# Designing a minibinder for a DUF2541 family protein

The target is a DUF2541 family protein from Rhodanobacteraceae, possibly just one domain of it.

Target sequence: MKISYGALLGAAALMFAGSALAADNVGAYGTVAQVTVNGSSSDDIYAARGRLVIDEGQQFYRTYQWAGTACNGKNLSEAEVANLMMALKDRRELTVTPLWKAGAGSTRCLVAYRITAIEVAQ

Starting 94-residue binder: MIRRFKVTITNPKGKTKSATLDIDVDSLDSRITPLDDGSNLSDAEFAGRPELDIFEIPAIIVNMMSQIDPTKGDQTLTHTDDGNTFTITAERIQ

This is the structural model for those sequences.
């Protein structure tokens, strides 16, 4: 068995090139599925201070983290983490667009984010 | 490296739901594919939270799945949500 037929084709990217100063990668937006906060005694493999999991839809969950060995020098303040926790609490009304930089291995280091109100259709 | 688990969650009434969890050990990106074979409860009914809507169910699922250590083999865990205790059995299949 070697075929996994996924419908991941056809994403058309509209770019506004006229103000592109971002060195950061822009992740797909979604609702917050989880926020992890690690204390200083955590056994986290990268010693990360926390993680953000975004539900991108279609059963896919993308993970971002900050600080620790994989994201050294890329930390979030307590207020920045608290706003992610608010977005988790209010996930019926809010999406998050993560902005990230590559870390060690295949990790994504969260360096910024945008919180956007959802227009609820139902 | 992608690890694959068959995850079975048993609710307090003894009903089960199963899914395949594909997780990248480094990035921790994951895909959760339900293994539905018919006449199953909705996820809200299964969780004992019939008031939940489509925006709340993924967070509960991810919270349960995140307790699985992707670097280990077969695991059995318990999870409590709002007084309801679930058993999570992960069987590494890849």
């Amino acid at each position: 068995m070697k075929i996994s037929y996924g419908a991941l084709l056809g994403a058309a990217a509209l770019m506004f090139a006229g103000s592109a100063l971002a060195a950061d990668n822009v992740g797909a937006y979604g609702t917050v599925a989880q926020v992890t906060v690690n204390g200083s005694s955590s056994d986290d493999i990268y010693a990360a201070r926390g993680r953000l999991v975004i539900d991108e839809g279609q059963q896919f969950y993308r993970t971002y983290q900050w600080a620790g060995t994989a994201c050294n020098g890329k930390n979030l303040s307590e207020a920045e983490v608290a706003n992610l926790m608010m977005a988790l609490k209010d996930r019926r009304e809010l999406t998050v667009t993560p902005l990230w930089k590559a870390g060690a291995g295949s990790t994504r280091c969260l360096v910024a984010y945008r919180i956007t109100a959802i227009e609820v259709a139902q | 490296m992608i690890r694959r688990f068959k995850v079975t969650i048993t609710n307090p009434k003894g009903k089960t739901k199963s899914a395949t969890l594909d997780i990248d050990v480094d990035s921790l990106d994951s895909r959760i594919t339900p293994l539905d074979d018919g006449s199953n409860l909705s996820d809200a009914e299964f969780a004992g939270r019939p008031e939940l809507d489509i925006f709340e169910i993924p967070a509960i699922i991810v919270n349960m799945m995140s307790q699985i250590d992707p670097t280990k083999g077969d695991q059995t865990l318990t999870h409590t949500d709002d007084g309801n205790t679930f058993t999570i059995t992960a069987e590494r299949i890849q």

The site centers on the target strand F60–T63, with nearby A33 and Q34 and the loop residues Q58, Q59, R91, R92 and S106. The binder meets it mainly through its third strand, its second helix and the loop preceding that helix.

All structures and outcomes here are computed, not measured. Each variant is compared with the baseline, the best design so far. Edited residues are the binder's, and the partners they touch are the target's.

## Variant 1

Does predicted binding rise after D29L/E56Y? D29 forms salt bridges with target R62 and R108, packs on F60 and R62, and hydrogen-bonds to the T63 backbone. E56 rests against R91.

Prediction: No, it falls sharply, and no reliable pose emerges. Removing two acids from beside target arginines probably spoils the charge match.

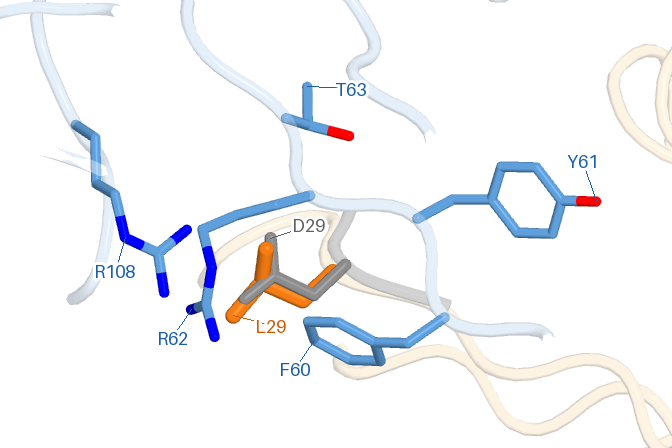
D29L overlaid on the earlier pose near F60, R62, T63 and R108, with the old side chain gray, the new one orange and target residues blue. Throughout, dashed lines are the polar contacts of just the one model drawn; a bond that most other predictions lack is treated as absent in the text.

## Variant 2

What does L28I/I32V do to predicted affinity? L28 touches target R51 and T63, and I32 touches Y61. Both make backbone hydrogen bonds.

Prediction: It leaves it about the same. I28 trades R51 for Y46, while V32 keeps the old contacts. These similar hydrophobic side chains seem to preserve the strand pairing.

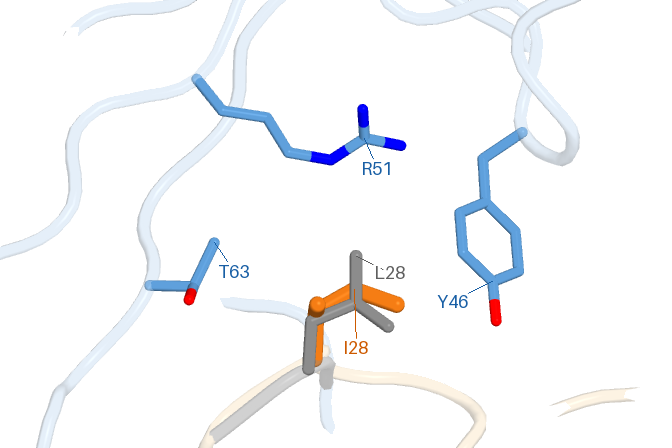
L28I with target Y46, R51 and T63.

## Variant 3

Does R31A enhance predicted affinity over the baseline? R31 lies against target F60 and hydrogen-bonds to the Q58 backbone.

Prediction: No, it is greatly diminished, with no dependable placement of the binder. Alanine presumably can neither cover the ring nor reach that backbone.

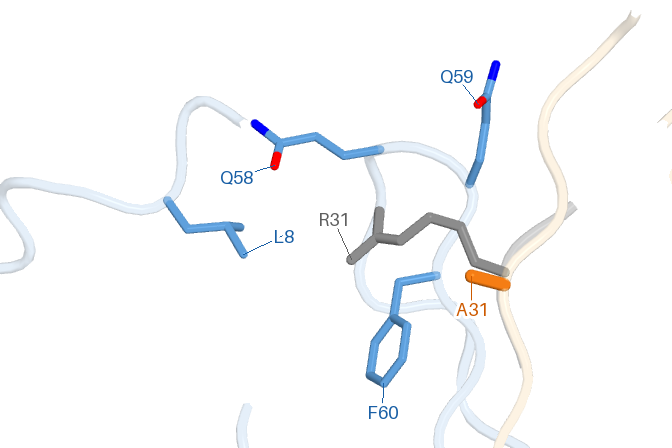
R31A overlaid on the earlier pose near target Q58, Q59 and F60.

## Variant 4

Is binding expected to rise after I32L/D53E? I32 packs against target Y61, and D53 forms a salt bridge with R92.

Prediction: No, it falls. E53 keeps the bridge, but L32 loses Y61, and binder F55 loses its hydrogen bond to R91. Either change of shape could unsettle the fit.

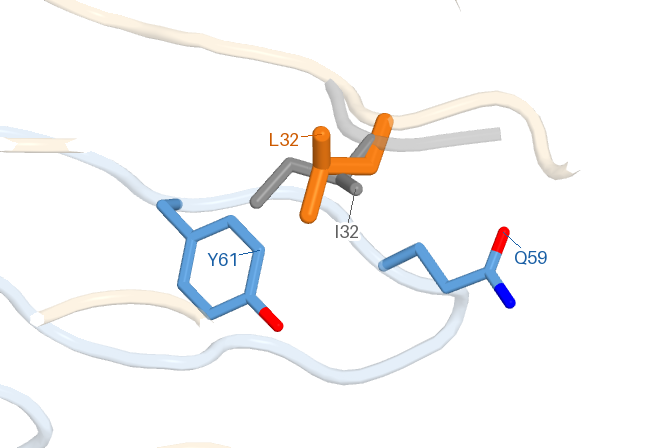
I32L with target Q59 and Y61.

## Variant 5

How does N63P affect modelled affinity? N63, in the second helix, only grazes target Q34.

Prediction: It changes little. P63 also just brushes Q34. Proline often disrupts helices, yet appears tolerated at this marginal contact.

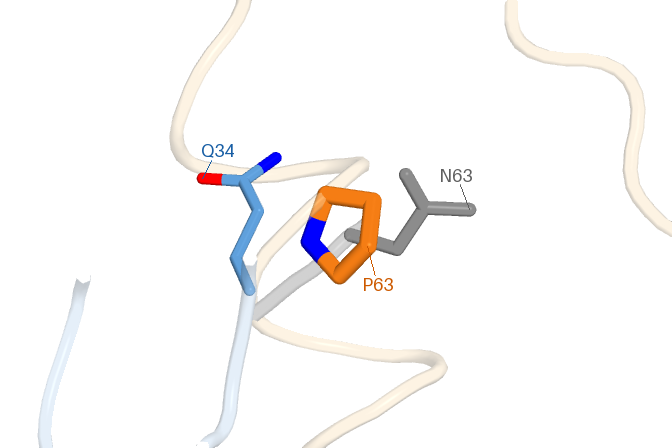
N63P beside target Q34.

## Variant 6

Does I32A/D53M show enhanced predicted affinity? I32 supplies packing against target Y61, and D53 the charge pairing with R92.

Prediction: No, it is much diminished, and the pose becomes uncertain. Lost hydrophobic bulk, lost charge or both may be responsible.

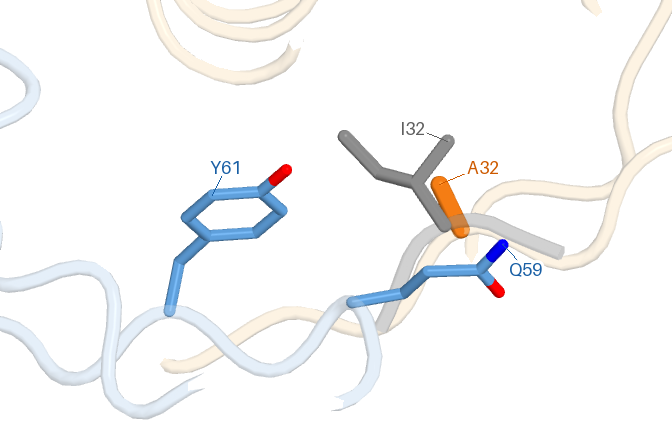
I32A with target Q59 and Y61.

## Variant 7

Does computed binding rise after D29E/D53Y? D29 pairs with target R62 and R108, and D53 with R92.

Prediction: No, it drops steeply, leaving no trustworthy pose. Glutamate keeps the charge but may be too long for the hydrogen bond to T63, while tyrosine cannot form a salt bridge.

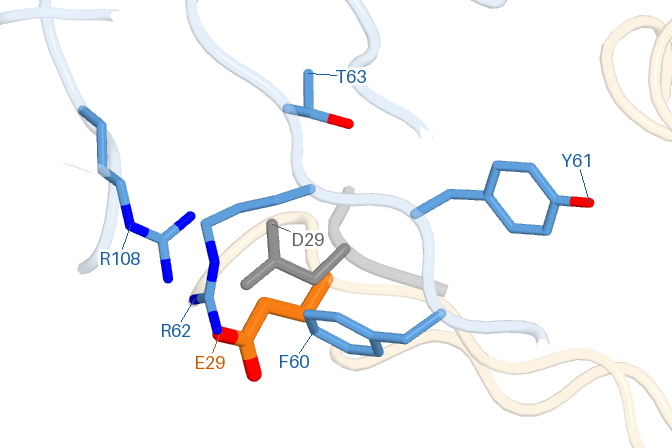
D29E overlaid on the earlier pose near target F60, R62, T63 and R108.

## Variant 8

What does R31E/F55P do to predicted affinity? R31 contacts target Q58 and F60. F55 packs on R92 and hydrogen-bonds to R91 through its backbone.

Prediction: It reduces it greatly, and no convincing complex forms. Losing R31 could suffice, as R31A suggests, though proline also removes a ring and constrains the loop.

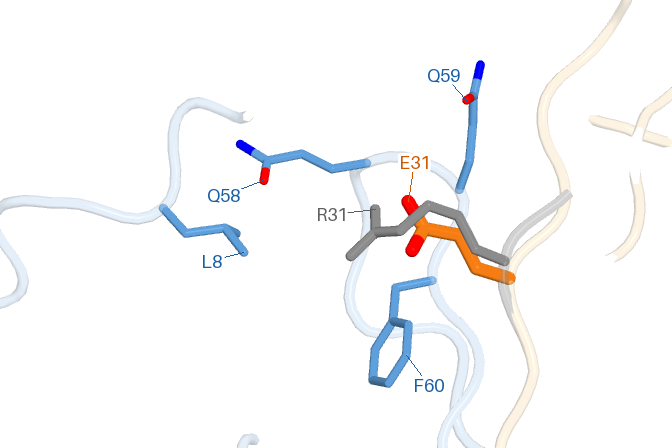
R31E overlaid on the earlier pose near target Q58, Q59 and F60.

## Variant 9

Does R31K enhance expected affinity? R31 covers target F60 and reaches the Q58 backbone.

Prediction: No, it is diminished. K31 merely skims Q58, Q59 and F60. Positive charge alone seems insufficient without arginine's flat, hydrogen-bonding tip.

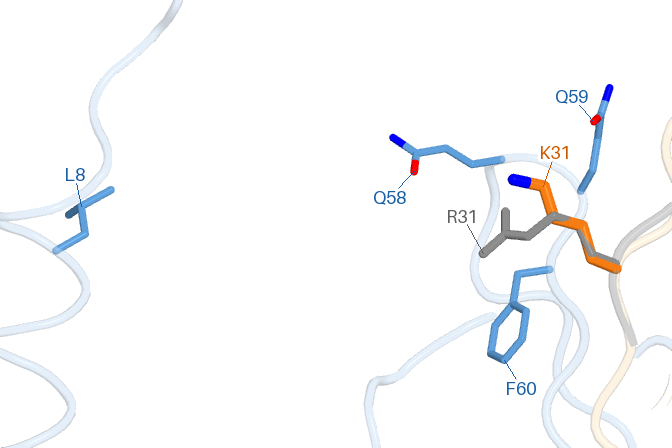
R31K with target Q58, Q59 and F60.

## Variant 10

Does predicted binding rise after V62A? V62 sits on the second helix, against target A33, Q34 and Y61.

Prediction: No, it falls. A62 retains only Y61, and the binder shifts. Alanine is probably too small to fill the space.

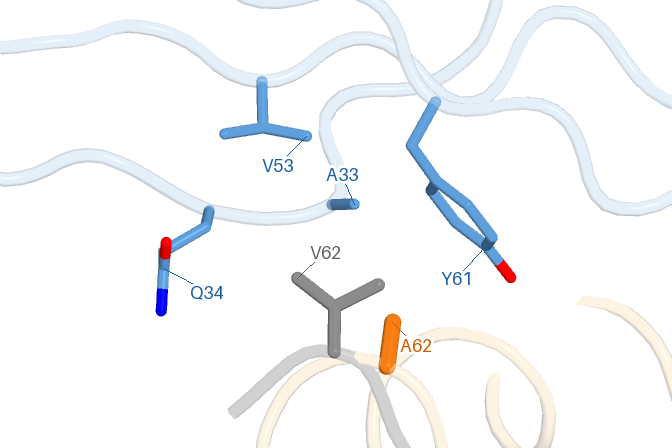
V62A with target A33, Q34, V53 and Y61.

## Variant 11

What does E56R do to computed affinity? E56, also in the second helix, lies against target R91.

Prediction: It reduces it. R56 brings a positive charge close to target R92, making repulsion a likely cause.

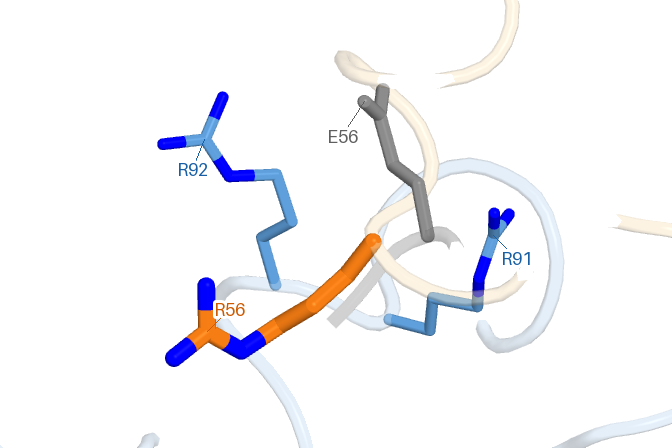
E56R beside target R91 and R92.

## Variant 12

Does D53A/V62N show enhanced modelled affinity? D53 pairs with target R92, and V62 packs against A33, Q34 and Y61.

Prediction: No, it is diminished. A53 has no lasting contact, and N62 touches only Y61. Its new hydrogen bond there apparently cannot offset the combined losses.

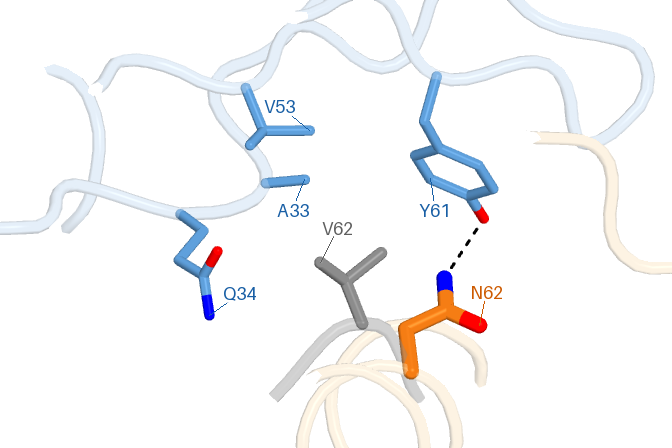
V62N with target A33, Q34, V53 and Y61.

## Variant 13

Is binding predicted to rise after I54R? I54 is a loop residue with no stable target contact.

Prediction: Yes, it rises, and I54R joins the baseline. R54 has no stable contact either. Binder D24 gains a hydrogen bond to target S106, but that also appeared in variant 2 without benefit, so the contacts leave the gain unexplained.

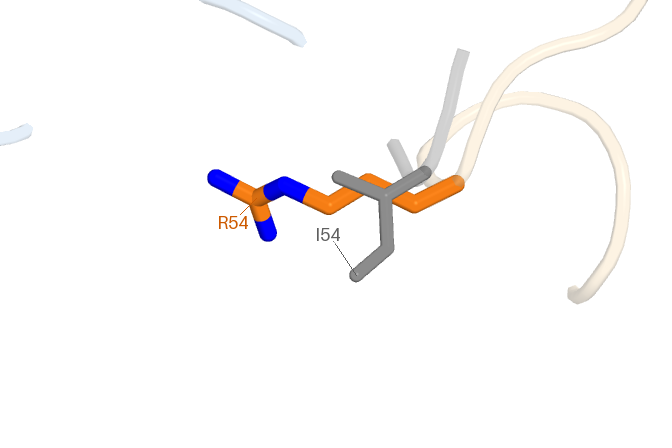
I54R, with no target residue near enough to draw.

## Variant 14

What does F55Y/A59S do to expected affinity? F55 packs against target R91 and R92, with a backbone hydrogen bond to R91. A59 lightly touches A33 and R91.

Prediction: It raises it, and both edits carry forward. Y55 preserves the old contacts, while S59 hydrogen-bonds to R91 and the A33 backbone. A small hydroxyl plausibly suits this spot, though neither edit is tested alone.

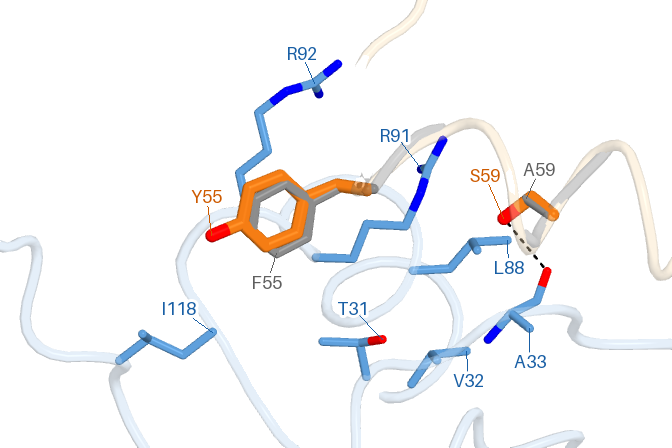
F55Y/A59S with target A33, L88, R91 and R92.

## Variant 15

Does S59M enhance predicted affinity? S59 hydrogen-bonds to target R91 and the A33 backbone.

Prediction: No, it is greatly diminished. M59 packs against R91 but makes neither bond, and is probably too bulky here.

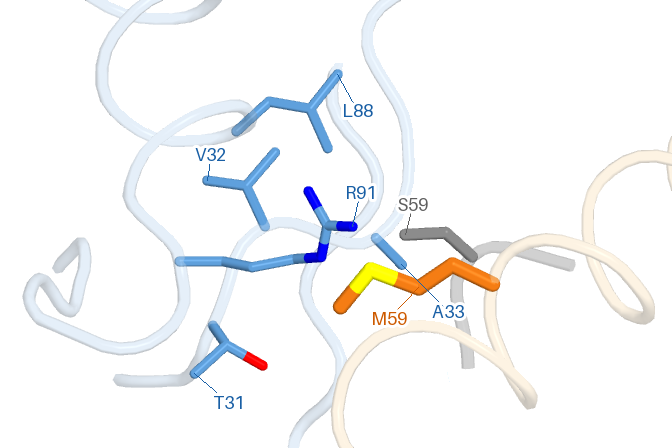
S59M with target V32, A33, L88 and R91.

## Variant 16

Does modelled binding rise after S30L? S30, in the third strand, pairs backbone to backbone with target Y61.

Prediction: Yes, it rises, and S30L is kept. L30 retains the pairing and adds packing on Y61. That hydrophobic contact seems to outweigh the loss of binder D29's salt bridge to R108.

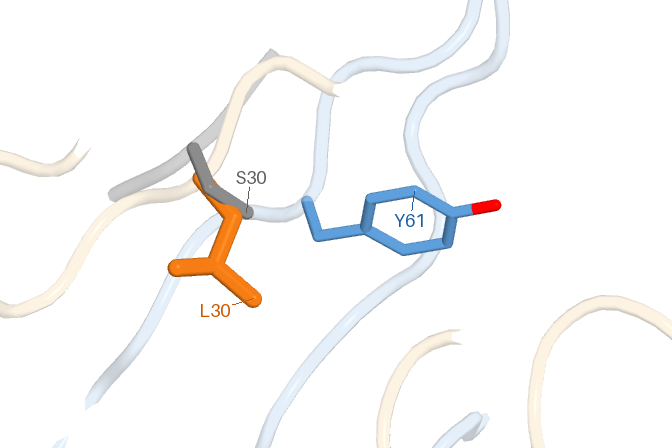
S30L beside target Y61.

## Variant 17

What does L30F/I32V do to predicted affinity? L30 and I32 both lean on target Y61.

Prediction: It reduces it. F30 also reaches V53, but V32 loses Y61, and binder N63 loses a hydrogen bond to Q34. Since I32V was tolerated in variant 2, the larger ring may be crowding its neighbors.

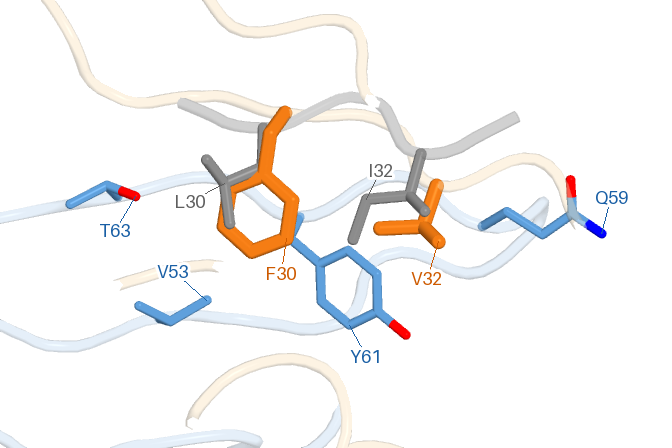
L30F/I32V with target V53, Q59, Y61 and T63.

## Variant 18

Does P58N show enhanced computed affinity? P58, in the second helix, packs against target D55 and Y61.

Prediction: No, it is comparable. N58 hydrogen-bonds to both, but packing is lost elsewhere, including binder V62 against V53. The changes may cancel out.

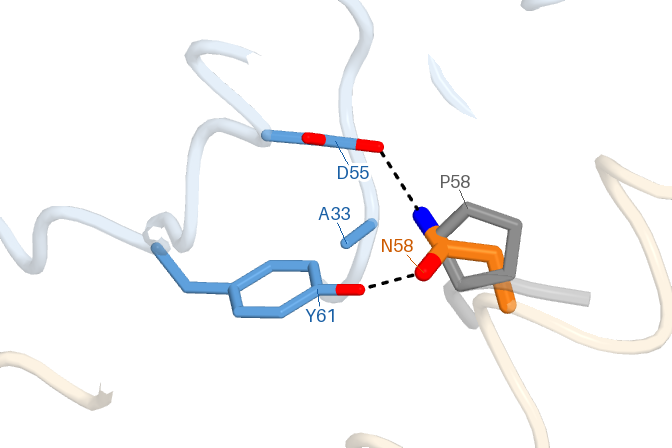
P58N with target A33, D55 and Y61.

## Variant 19

Does predicted binding rise after I32V/A47F? I32 touches target Y61 and pairs with the Q59 backbone. A47, in the first helix, has no sustained target contact.

Prediction: Yes, it rises, and both edits are kept. V32 preserves both contacts, and F47 stays off the interface. Binder I61 now packs on target Y61, while P58 no longer does. A subtle repacking is possible, but neither edit can be credited alone.

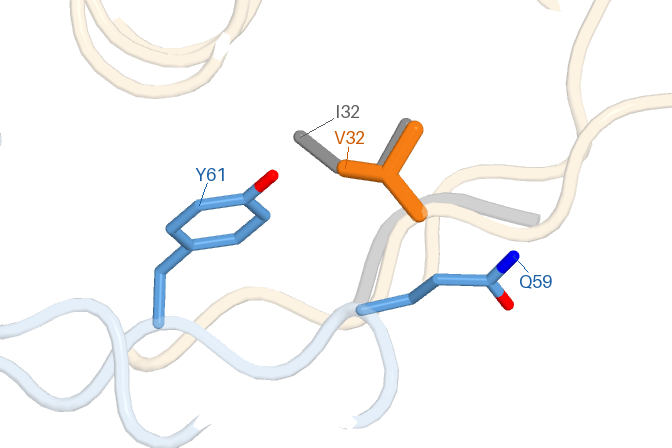
I32V with target Q59 and Y61.

## The final design

Variant 19 is the best overall, carrying S30L/I32V/A47F/I54R/F55Y/A59S. It is predicted to bind far better than the start, with a confidently modelled interface.

Final sequence: MIRRFKVTITNPKGKTKSATLDIDVDSLDLRVTPLDDGSNLSDAEFFGRPELDRYEIPSIIVNMMSQIDPTKGDQTLTHTDDGNTFTITAERIQ

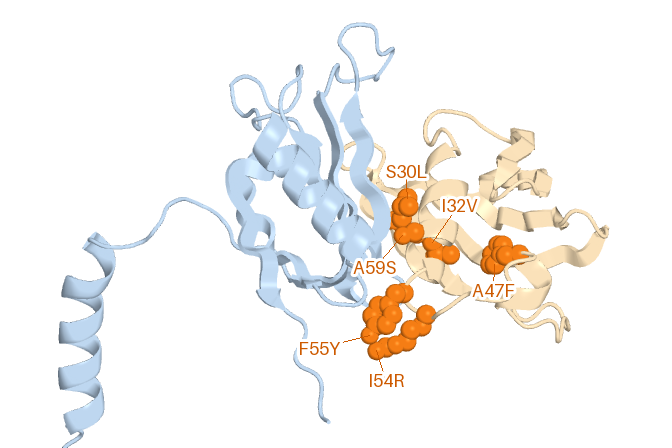
The final complex, with the target pale blue, the binder pale orange and side chains that differ from the start as orange spheres.

## What does this target want from a binder?

The predictions favor a binder strand paired with target Q59–T63, with arginine at binder position 31 covering F60 and reaching the Q58 backbone. Around target Y61, they favor medium hydrophobic side chains: leucine at 30, valine or isoleucine at 32, and valine at 62.

Facing the target's arginines, they favor acids: D29 for R62, and D53 and E56 for R92, although edits at 29 and 53 are only tested in combination. An aromatic ring at 55 and a small serine at 59 complete the fit around R91 and A33. The best design also carries R54 and F47, whose roles remain unclear.

The predictions argue against replacing R31, even with lysine, shrinking V62, adding positive charge at 56 or putting a bulky side chain at 59.